The target is a bacterial type II secretion system protein E domain-containing protein from Enterobacteriaceae.

Target sequence: MKIRWNTFWGENDLLPPHQAEIGRDVESFAAGLRSAVRRNPDIIGIGEIRDYETADAAVRAGNTGHFCIGTMHTKSPGETFARLLGLFPPEIRDSMAAATLSPVQFILVQVPVRTNDGGRQAVREYIVITDELRDTLSRQSHATWGHYIDEIIRKEKRRIRDQVLTMYQTGSIEASEAALFIPAGEFPK

Starting binder sequence: MTSKRALLIAAKFLSKFRNKLDQKLFGSMIVEFFDIAFNYPDDEKEMRKKFEKTQKKYEEIAQ

Backbone model:
């Protein structure tokens, strides 16, 4: 489960949080974003990206050279581009692929697991979109990006299930908690 | 849980390293910062102390 953040900027932030969320059309959101950029923010926080207006604004903000953080509901880093592109009208998705790939530098999926001591620990999957990976992805259909990314994570043994299995084997979590992430046939005997 | 304020503080530290580190090294730093934010969401003083320590670590590695 991806960690959710509201885009509310506290009193110490330069970004005007409420005006961008009041406007529902692209022009209103774009105007709010343009105003925020003029106020010279160091960081642009973009709330949960779940519709076309927000996705378009996120892509535009990322391409302006600002340091941006956005959130989405995804199950793996590879799922992220398909989910993001799926928020755009079907007829422009192919043309938007390069624009969505260009600004993304890092994708993190982080979820808590309950530990046997009564606490919790984060487990995560992530991918760094290096210049080399970006170039590779740009040379192939965006339909293949999810599989390509998640295969990198699998081959490097950095899946959440790999981490959970280790935690189970070392006694940090119970079988019932591990079963939320590991298929039954993959438990060691 | 990671609060919005914890995320913003982490992001401010991270932004100082944008384009100044190897991209994979930067990714490792992001993971460490988000782990700190996960573990100290309500203790900003300790969280910032951990972030500063992590920042020094990566500055030394980048040399």
């Amino acid at each position: 489960m991806k960690i959710r953040w509201n885009t509310f900027w506290g009193e110490n932030d330069l970004l005007p949080p409420h005006q961008a969320e009041i406007g529902r059309d692209v022009e209103s959101f774009a105007a709010g974003l343009r105003s925020a950029v003029r106020r010279n923010p160091d960081i642009i926080g973009i709330g949960e990206i779940r519709d076309y207006e927000t996705a378009d604004a996120a892509v535009r903000a990322g391409n302006t050279g600002h340091f941006c953080i956005g959130t989405m509901h995804t199950k793996s880093p590879g799922e992220t581009f398909a989910r993001l592109l799926g928020l755009f009208p079907p007829e422009i998705r192919d043309s938007m692929a390069a624009a969505t790939l260009s600004p993304v530098q890092f994708i993190l999926v982080q979820v808590p697991v309950r530990t046997n001591d009564g606490g919790r620990q984060a487990v995560r999957e992530y991918i760094v979109i290096t210049d080399e990976l970006r170039d590779t992805l740009s040379r192939q259909s965006h339909a293949t990006w999810g599989h390509y990314i998640d295969e990198i994570i699998r081959k490097e043994k950095r899946r959440i299930r790999d981490q959970v299995l280790t935690m189970y084997q070392t006694g940090s979590i119970e079988a019932s908690e591990a079963a939320l992430f590991i298929p039954a046939g993959e438990f060691p005997k | 849980m990671t609060s919005k304020r914890a995320l913003l503080i982490a992001a401010k530290f991270l932004s100082k390293f944008r384009n100044k580190l190897d991209q994979k090294l930067f990714g490792s730093m992001i993971v460490e910062f988000f782990d700190i934010a996960f573990n100290y969401p309500d203790d900003e003083k300790e969280m910032r102390k951990k972030f500063e320590k992590t920042q020094k670590k990566y500055e030394e590695i980048a040399q």

All structures here were computed, as was every verdict on whether a swap helped, hurt or preserved binding; nothing was measured.

## Variant 1: F26W

The starting binder served as the template. Its Phe26, in the second helix, lay against the target's Phe67. With tryptophan there, predicted affinity was lower. The new ring met the target's Gln105 instead, and the binder's Ala11 and Lys24 lost their contacts. The larger ring probably could not fit where phenylalanine had sat.

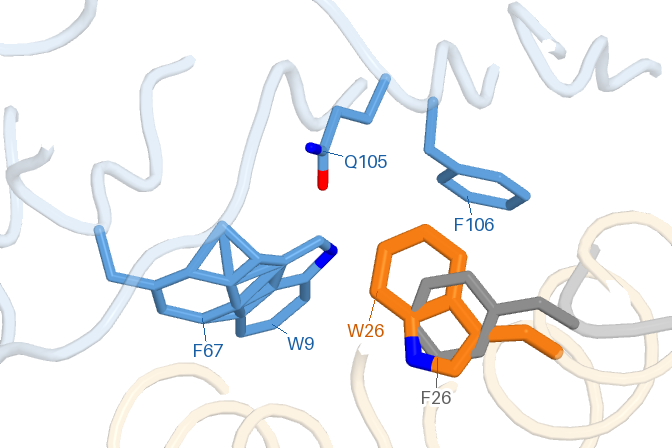
F26W near the target's Trp9, Phe67, Gln105 and Phe106, with the old side chain gray, the new one orange and target residues blue. In every panel, a dashed line is a polar contact in that particular model; the text counts only contacts that most of the models share.

## Variant 2: G27L

The binder's Gly27, one residue along, only grazed the target's Phe106 and Val128. Leucine was predicted to diminish binding severely. No reliable pose emerged, so there were no new contacts to interpret, but the helix may run too close to the target here to admit a side chain.

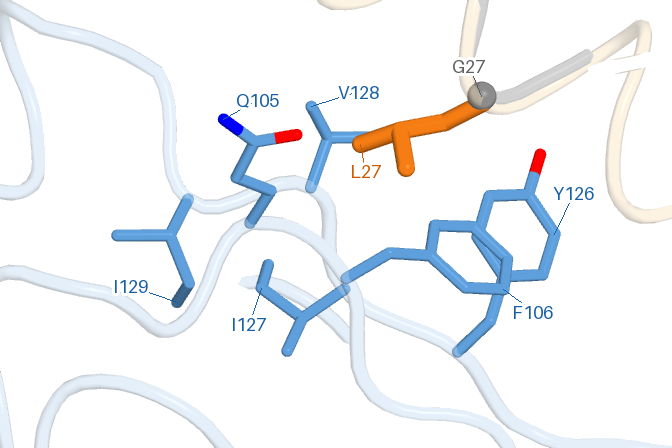
G27L laid onto the template's pose, near the target's Phe106, Tyr126 and Val128.

## Variant 3: K12F

Lys12, in the binder's first helix, rested on the target's Ile43. The phenylalanine variant ranked lower. Its ring still reached Ile43, but the binder shifted: Leu14 and Arg18 left the target's Phe67, while Leu14 picked up Phe106 and Gln23 picked up Val128. Accommodating the rigid ring apparently cost more than these new contacts returned.

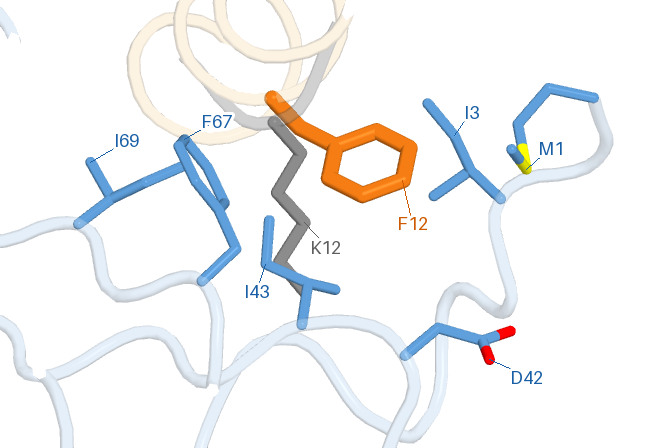
K12F near the target's Ile43, Phe67 and Ile69, with the old binder laid onto the new pose.

## Variant 4: G27S

Serine replaced the binder's Gly27, which had only skimmed the target's Phe106 and Val128. The modelled interaction got much weaker. Ser27 pressed against both residues, while farther along the helix Phe38 exchanged the target's Arg120 and Gln121 for Gln110. Even a small side chain seemed to disturb the seating of the helix, and a hydroxyl is poorly suited to such nonpolar neighbours.

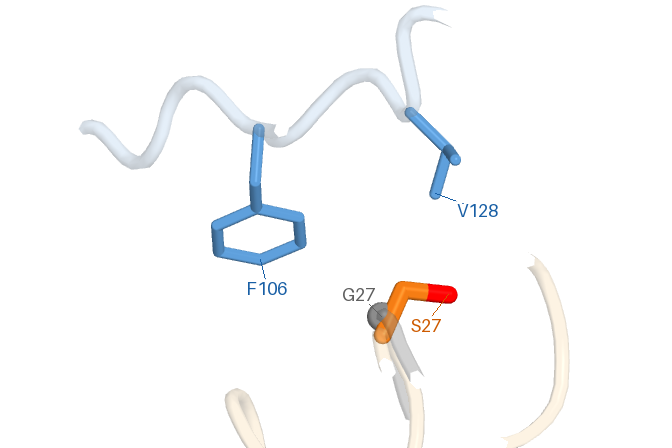
G27S with the target's Phe106 and Val128.

## Variant 5: K4I

Near the start of the first helix, the binder's Lys4 leaned on the target's Thr7. Isoleucine left predicted binding essentially unchanged, and the template stayed. Ile4 kept Thr7 and added the target's Trp5, so the lysine's charge looked dispensable, although the extra hydrophobic contact brought no evident benefit.

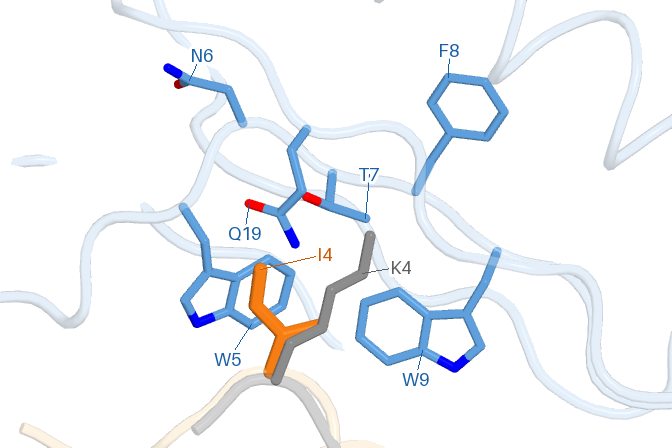
K4I near the target's Trp5, Thr7 and Trp9.

## Variant 6: K4Y

The same binder lysine, beside the target's Thr7, became tyrosine. This variant ranked about level with the template and was not adopted. The pose moved, and Tyr4 found no lasting partner, suggesting that the original contact with Thr7 had contributed little.

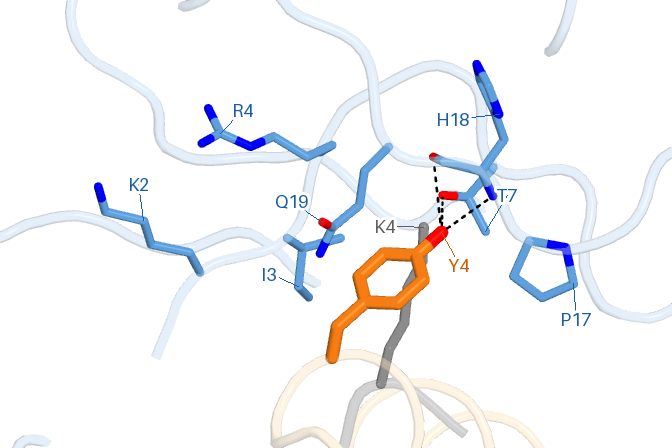
K4Y near the target's Thr7, Pro17, His18 and Gln19.

## Variant 7: F26L

Leucine took the place of the binder's Phe26, which lay on the target's Phe67. Predicted binding was reduced. Leu26 made no stable contact, and in the shifted pose the binder's Leu14 left Phe67, while Gln23 gained the target's Val128 but lost its hydrogen bonds to Asp131. With both a larger and a smaller replacement faring worse, phenylalanine's size and flat face seemed well matched to this spot.

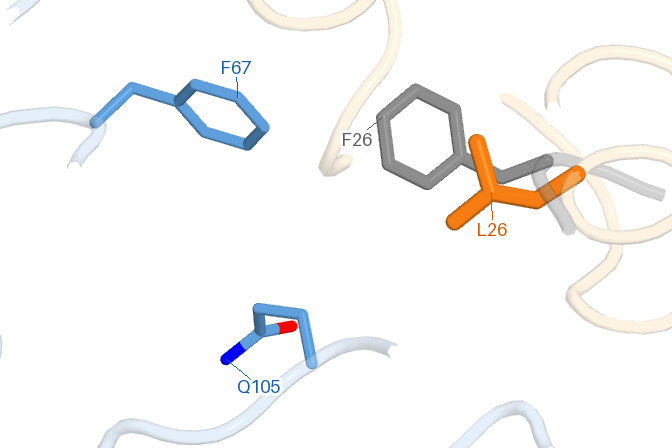
F26L with the target's Phe67 and Gln105.

## Variant 8: Q23F

Gln23, early in the binder's second helix, touched the target's Thr130 and hydrogen-bonded to both the backbone and side chain of Asp131. Swapping it for phenylalanine made predicted affinity far lower. The ring settled on the target's Val128 and Thr130, the pose changed, and the binder's Lys4, Ala11 and Lys24 lost contacts. A phenyl ring cannot reproduce the amide's hydrogen bonds, which likely helped position the helix.

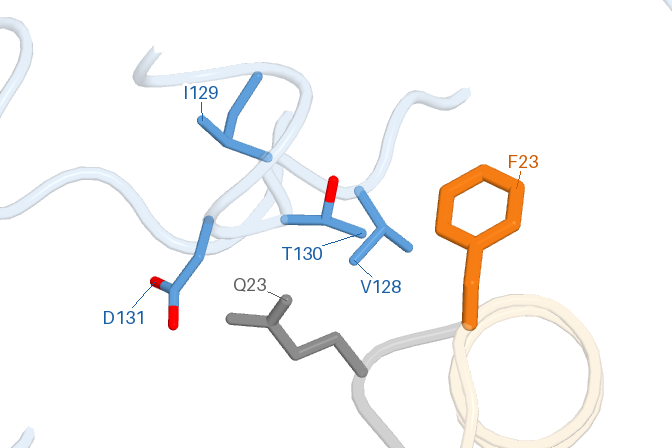
Q23F beside the target's Val128, Ile129, Thr130 and Asp131.

## Variant 9: Q23I

Isoleucine was next in place of the binder's Gln23, the partner of the target's Thr130 and Asp131. The modelled interaction weakened. Ile23 nestled against the target's Gln105, Val128 and Thr130, but the bonds to Asp131 were gone, and the binder's Ala11 and Lys12 came off the target's Ile43. Again, nonpolar packing appeared a poor substitute for hydrogen bonding, though the penalty was smaller than with the bulkier phenylalanine.

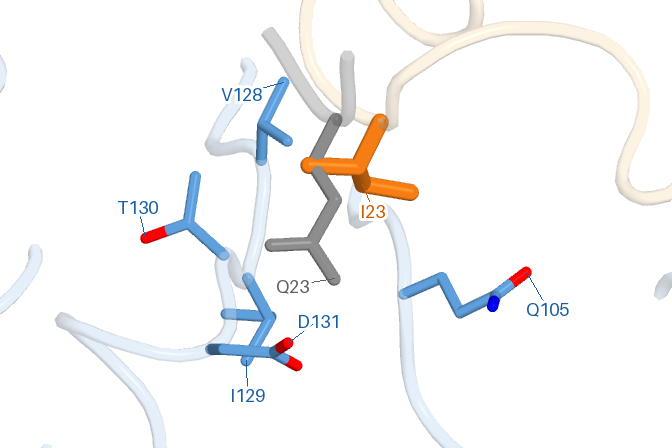
Q23I near the target's Gln105, Val128, Thr130 and Asp131.

## Variant 10: M1Q

The binder's Met1, ahead of the first helix, only brushed the target's Arg120. With glutamine, predicted affinity was about the same, so the template stood. Gln1 made glancing contact with the target's Met1 and Arg120, and the binder's Lys4 left the target's Thr7. This terminal residue was probably too peripheral to matter much.

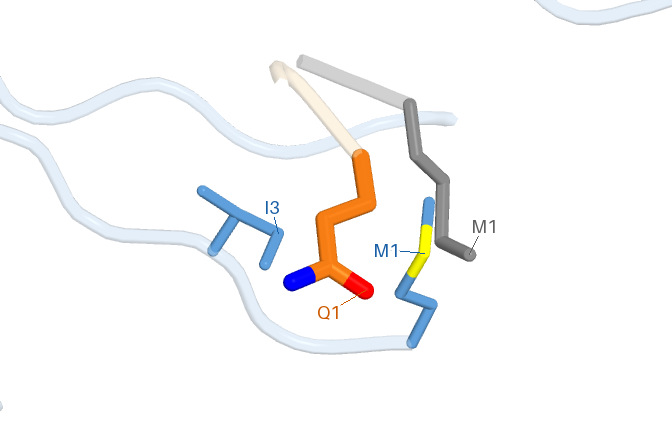
M1Q near the target's Met1 and Ile3, with the old binder laid onto the new pose.

## Variant 11: R18K

Arg18, in the loop between the binder's helices, lay across the target's Phe67 and hydrogen-bonded to the backbone of Gly65. Lysine roughly preserved predicted binding and was not carried forward. Lys18 kept both interactions and also bonded to the backbone of the target's His66, while the binder's Lys4 moved from Thr7 to Trp5. Either long, basic side chain seemed able to span the ring and reach the backbone beyond.

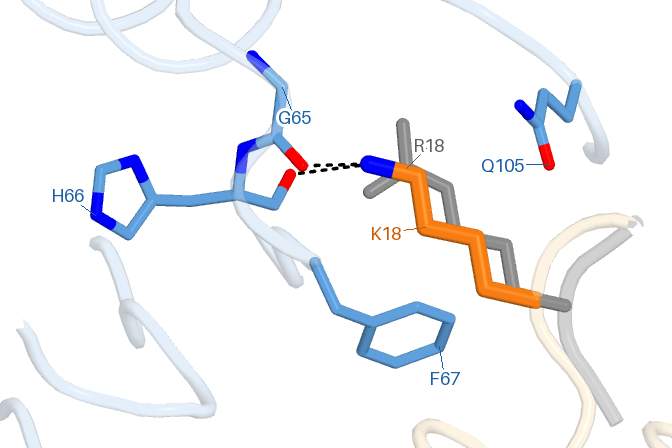
R18K with the target's Gly65, His66, Phe67 and Gln105.

## Variant 12: G27W

Tryptophan went in for the binder's Gly27, just within reach of the target's Phe106 and Val128. The variant ranked far lower. Trp27 contacted both residues and Gln105, but the binder was displaced, and Lys4, Leu8 and Lys12 in its first helix lost their partners. The ring probably acted as a wedge, gaining local contact at the expense of the overall fit.

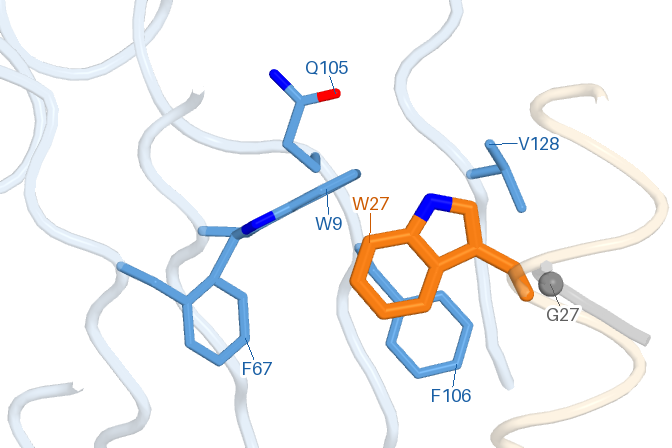
G27W near the target's Gln105, Phe106 and Val128, with the old binder laid onto the new pose.

## Variant 13: R18S

The binder's Arg18, which engaged the target's Gly65 backbone and Phe67 ring, was shortened to serine. This was predicted to diminish binding. Ser18 lost both partners and merely grazed the target's Gln105; the pose shifted, and the binder's Asp35 no longer packed against the target's Arg124. Since lysine had been tolerated, serine's likely shortcoming was reach, perhaps along with the missing charge.

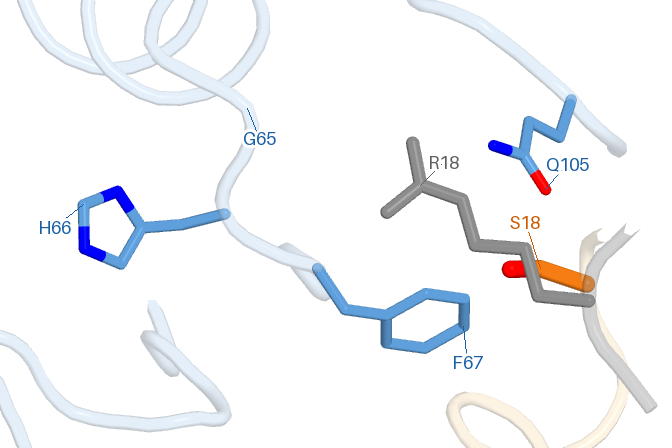
R18S with the target's Gly65, His66, Phe67 and Gln105.

## Variant 14: K12N

Asparagine replaced the binder's Lys12, which rested against the target's Ile43. Predicted binding held about steady, and the template was retained. Asn12 scarcely reached Ile43, and the binder's Lys4 slipped off the target's Thr7. The packing at position 12 thus appeared optional: a smaller polar residue was accepted where a bulky aromatic had been disruptive.

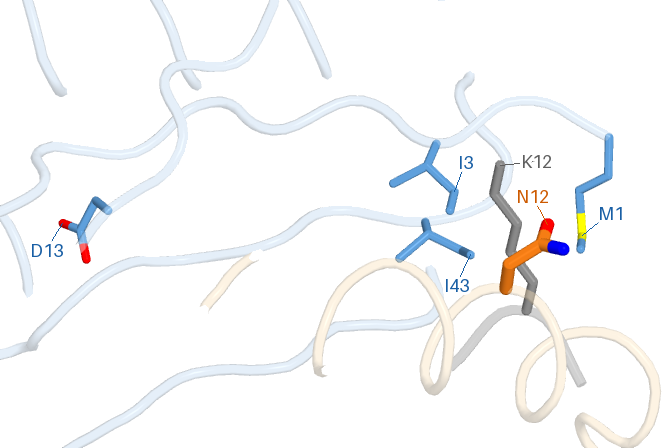
K12N near the target's Ile3, Asp13 and Ile43.

## Variant 15: G27P

The binder's Gly27, in faint contact with the target's Phe106 and Val128, became proline. Predicted affinity fell sharply. Pro27 sat against the target's Tyr126 and Val128, while the binder's Lys4, Lys12 and Lys24 lost contacts. Proline can distort a helix, but the heavy penalties for leucine, serine and tryptophan pointed to a shared cause, most likely a lack of room.

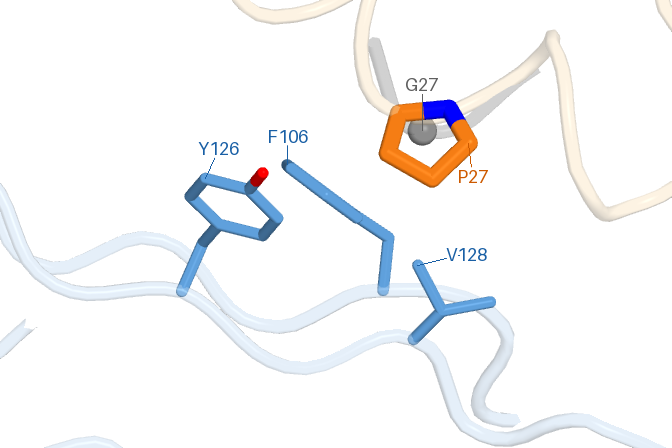
G27P with the target's Phe106, Tyr126 and Val128.

## Variant 16: A11E

Ala11, in the binder's first helix, was tucked against the target's Ile43 and Ile69. With glutamate, the modelled interaction got weaker. Glu11 kept only Ile69, the pose moved, and the neighbouring Lys12 also came away from the target's Ile43. A longer, charged side chain was presumably hard to bury on this hydrophobic patch, though size and charge could not be separated.

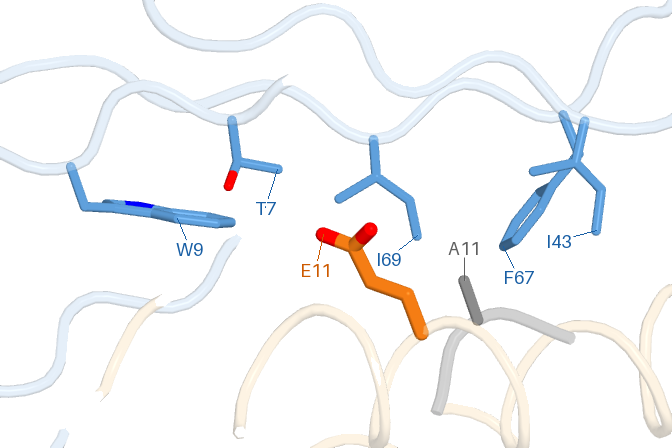
A11E near the target's Ile43, Phe67 and Ile69.

## Variant 17: K4F

Phenylalanine replaced the binder's Lys4, whose partner was the target's Thr7. The swap was predicted to boost binding, and this variant became the template. Phe4 lay over the target's Gly45, Ile46 and Gly47; elsewhere, the binder's Phe34 gained the target's Ile69 and Leu8 lost Trp9. Glycines leave backbone exposed, which may have given the flat ring a surface to rest on. Neither isoleucine nor tyrosine had settled there. Tyrosine's hydroxyl may have been awkward to bury, but the contacts did not establish that.

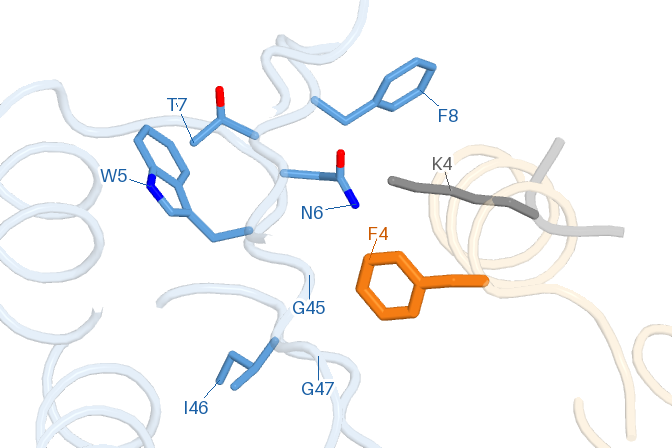
K4F near the target's Thr7, Gly45, Ile46 and Gly47.

## Variant 18: V31L

In the template carrying K4F, Val31 of the binder's second helix touched the target's Phe106, Arg124 and Tyr126. Leucine improved predicted binding, and the swap was kept. Leu31 retained the two aromatic partners and gave up Arg124, while the binder's Leu8 regained the target's Trp9. Leucine suits helices better than valine and may have fitted the rings more snugly, although the contacts alone did not explain the gain.

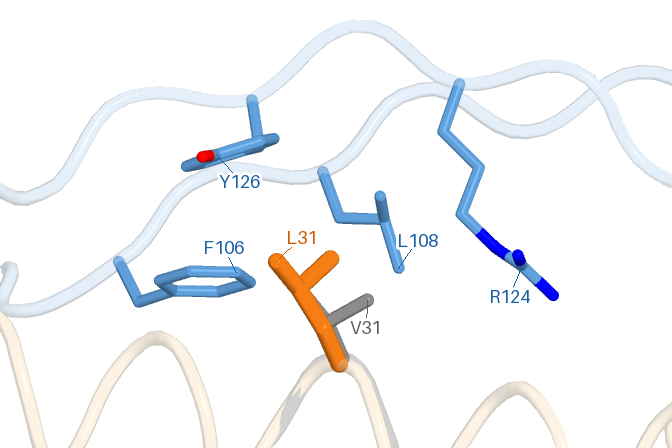
V31L with the target's Phe106, Leu108, Arg124 and Tyr126.

## The resulting design

The best design was K4F+V31L, which ranked far higher than the starting binder and had a confidently predicted interface.

Final binder sequence: MTSFRALLIAAKFLSKFRNKLDQKLFGSMILEFFDIAFNYPDDEKEMRKKFEKTQKKYEEIAQ

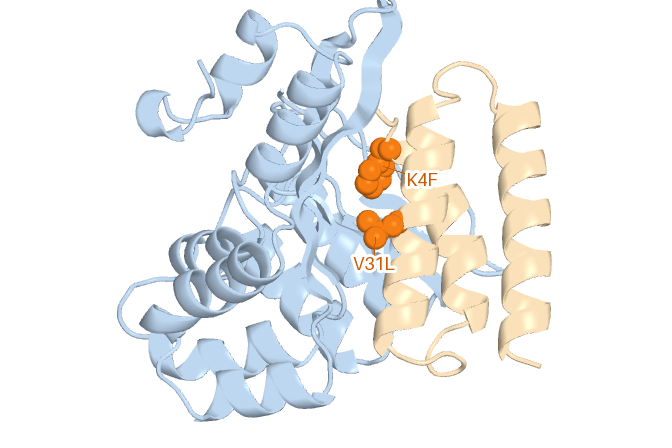
The whole final complex, with the target pale blue, the binder pale orange and the side chains changed by K4F+V31L as orange spheres.

## What this target wants

The predictions favored two helices lying close against the target's largely hydrophobic strands. On the binder, that meant phenylalanine at position 4 over the target's Gly45 to Gly47, phenylalanine at 26 against Phe67, and leucine at 31 against Phe106 and Tyr126. Glycine at 27 was the strictest preference, and alanine suited position 11 better than glutamate.

Polar anchors at the target's loops were also favored: glutamine at binder position 23 for Asp131, and arginine or lysine at 18 for the Gly65 backbone. Positions 1 and 12 tolerated polar swaps, although Lys12 formed a salt bridge with the target's Glu11 in the final model.

Other binder residues supported the interface but were never varied. Leu7, Leu8, Leu14, Ser15, Ile30 and Phe34 packed against the strands, Asp35 formed a salt bridge with the target's Arg124, and Phe38 lay against Pro112 and Arg120 to Ala122.

The predictions argued against adding a side chain at binder position 27, resizing the one at 26, placing a bulky ring at 12, cutting 18 down to serine, or trading the hydrogen bonds at 23 for hydrophobic packing. New contacts were a poor bargain when they unseated the rest of the binder.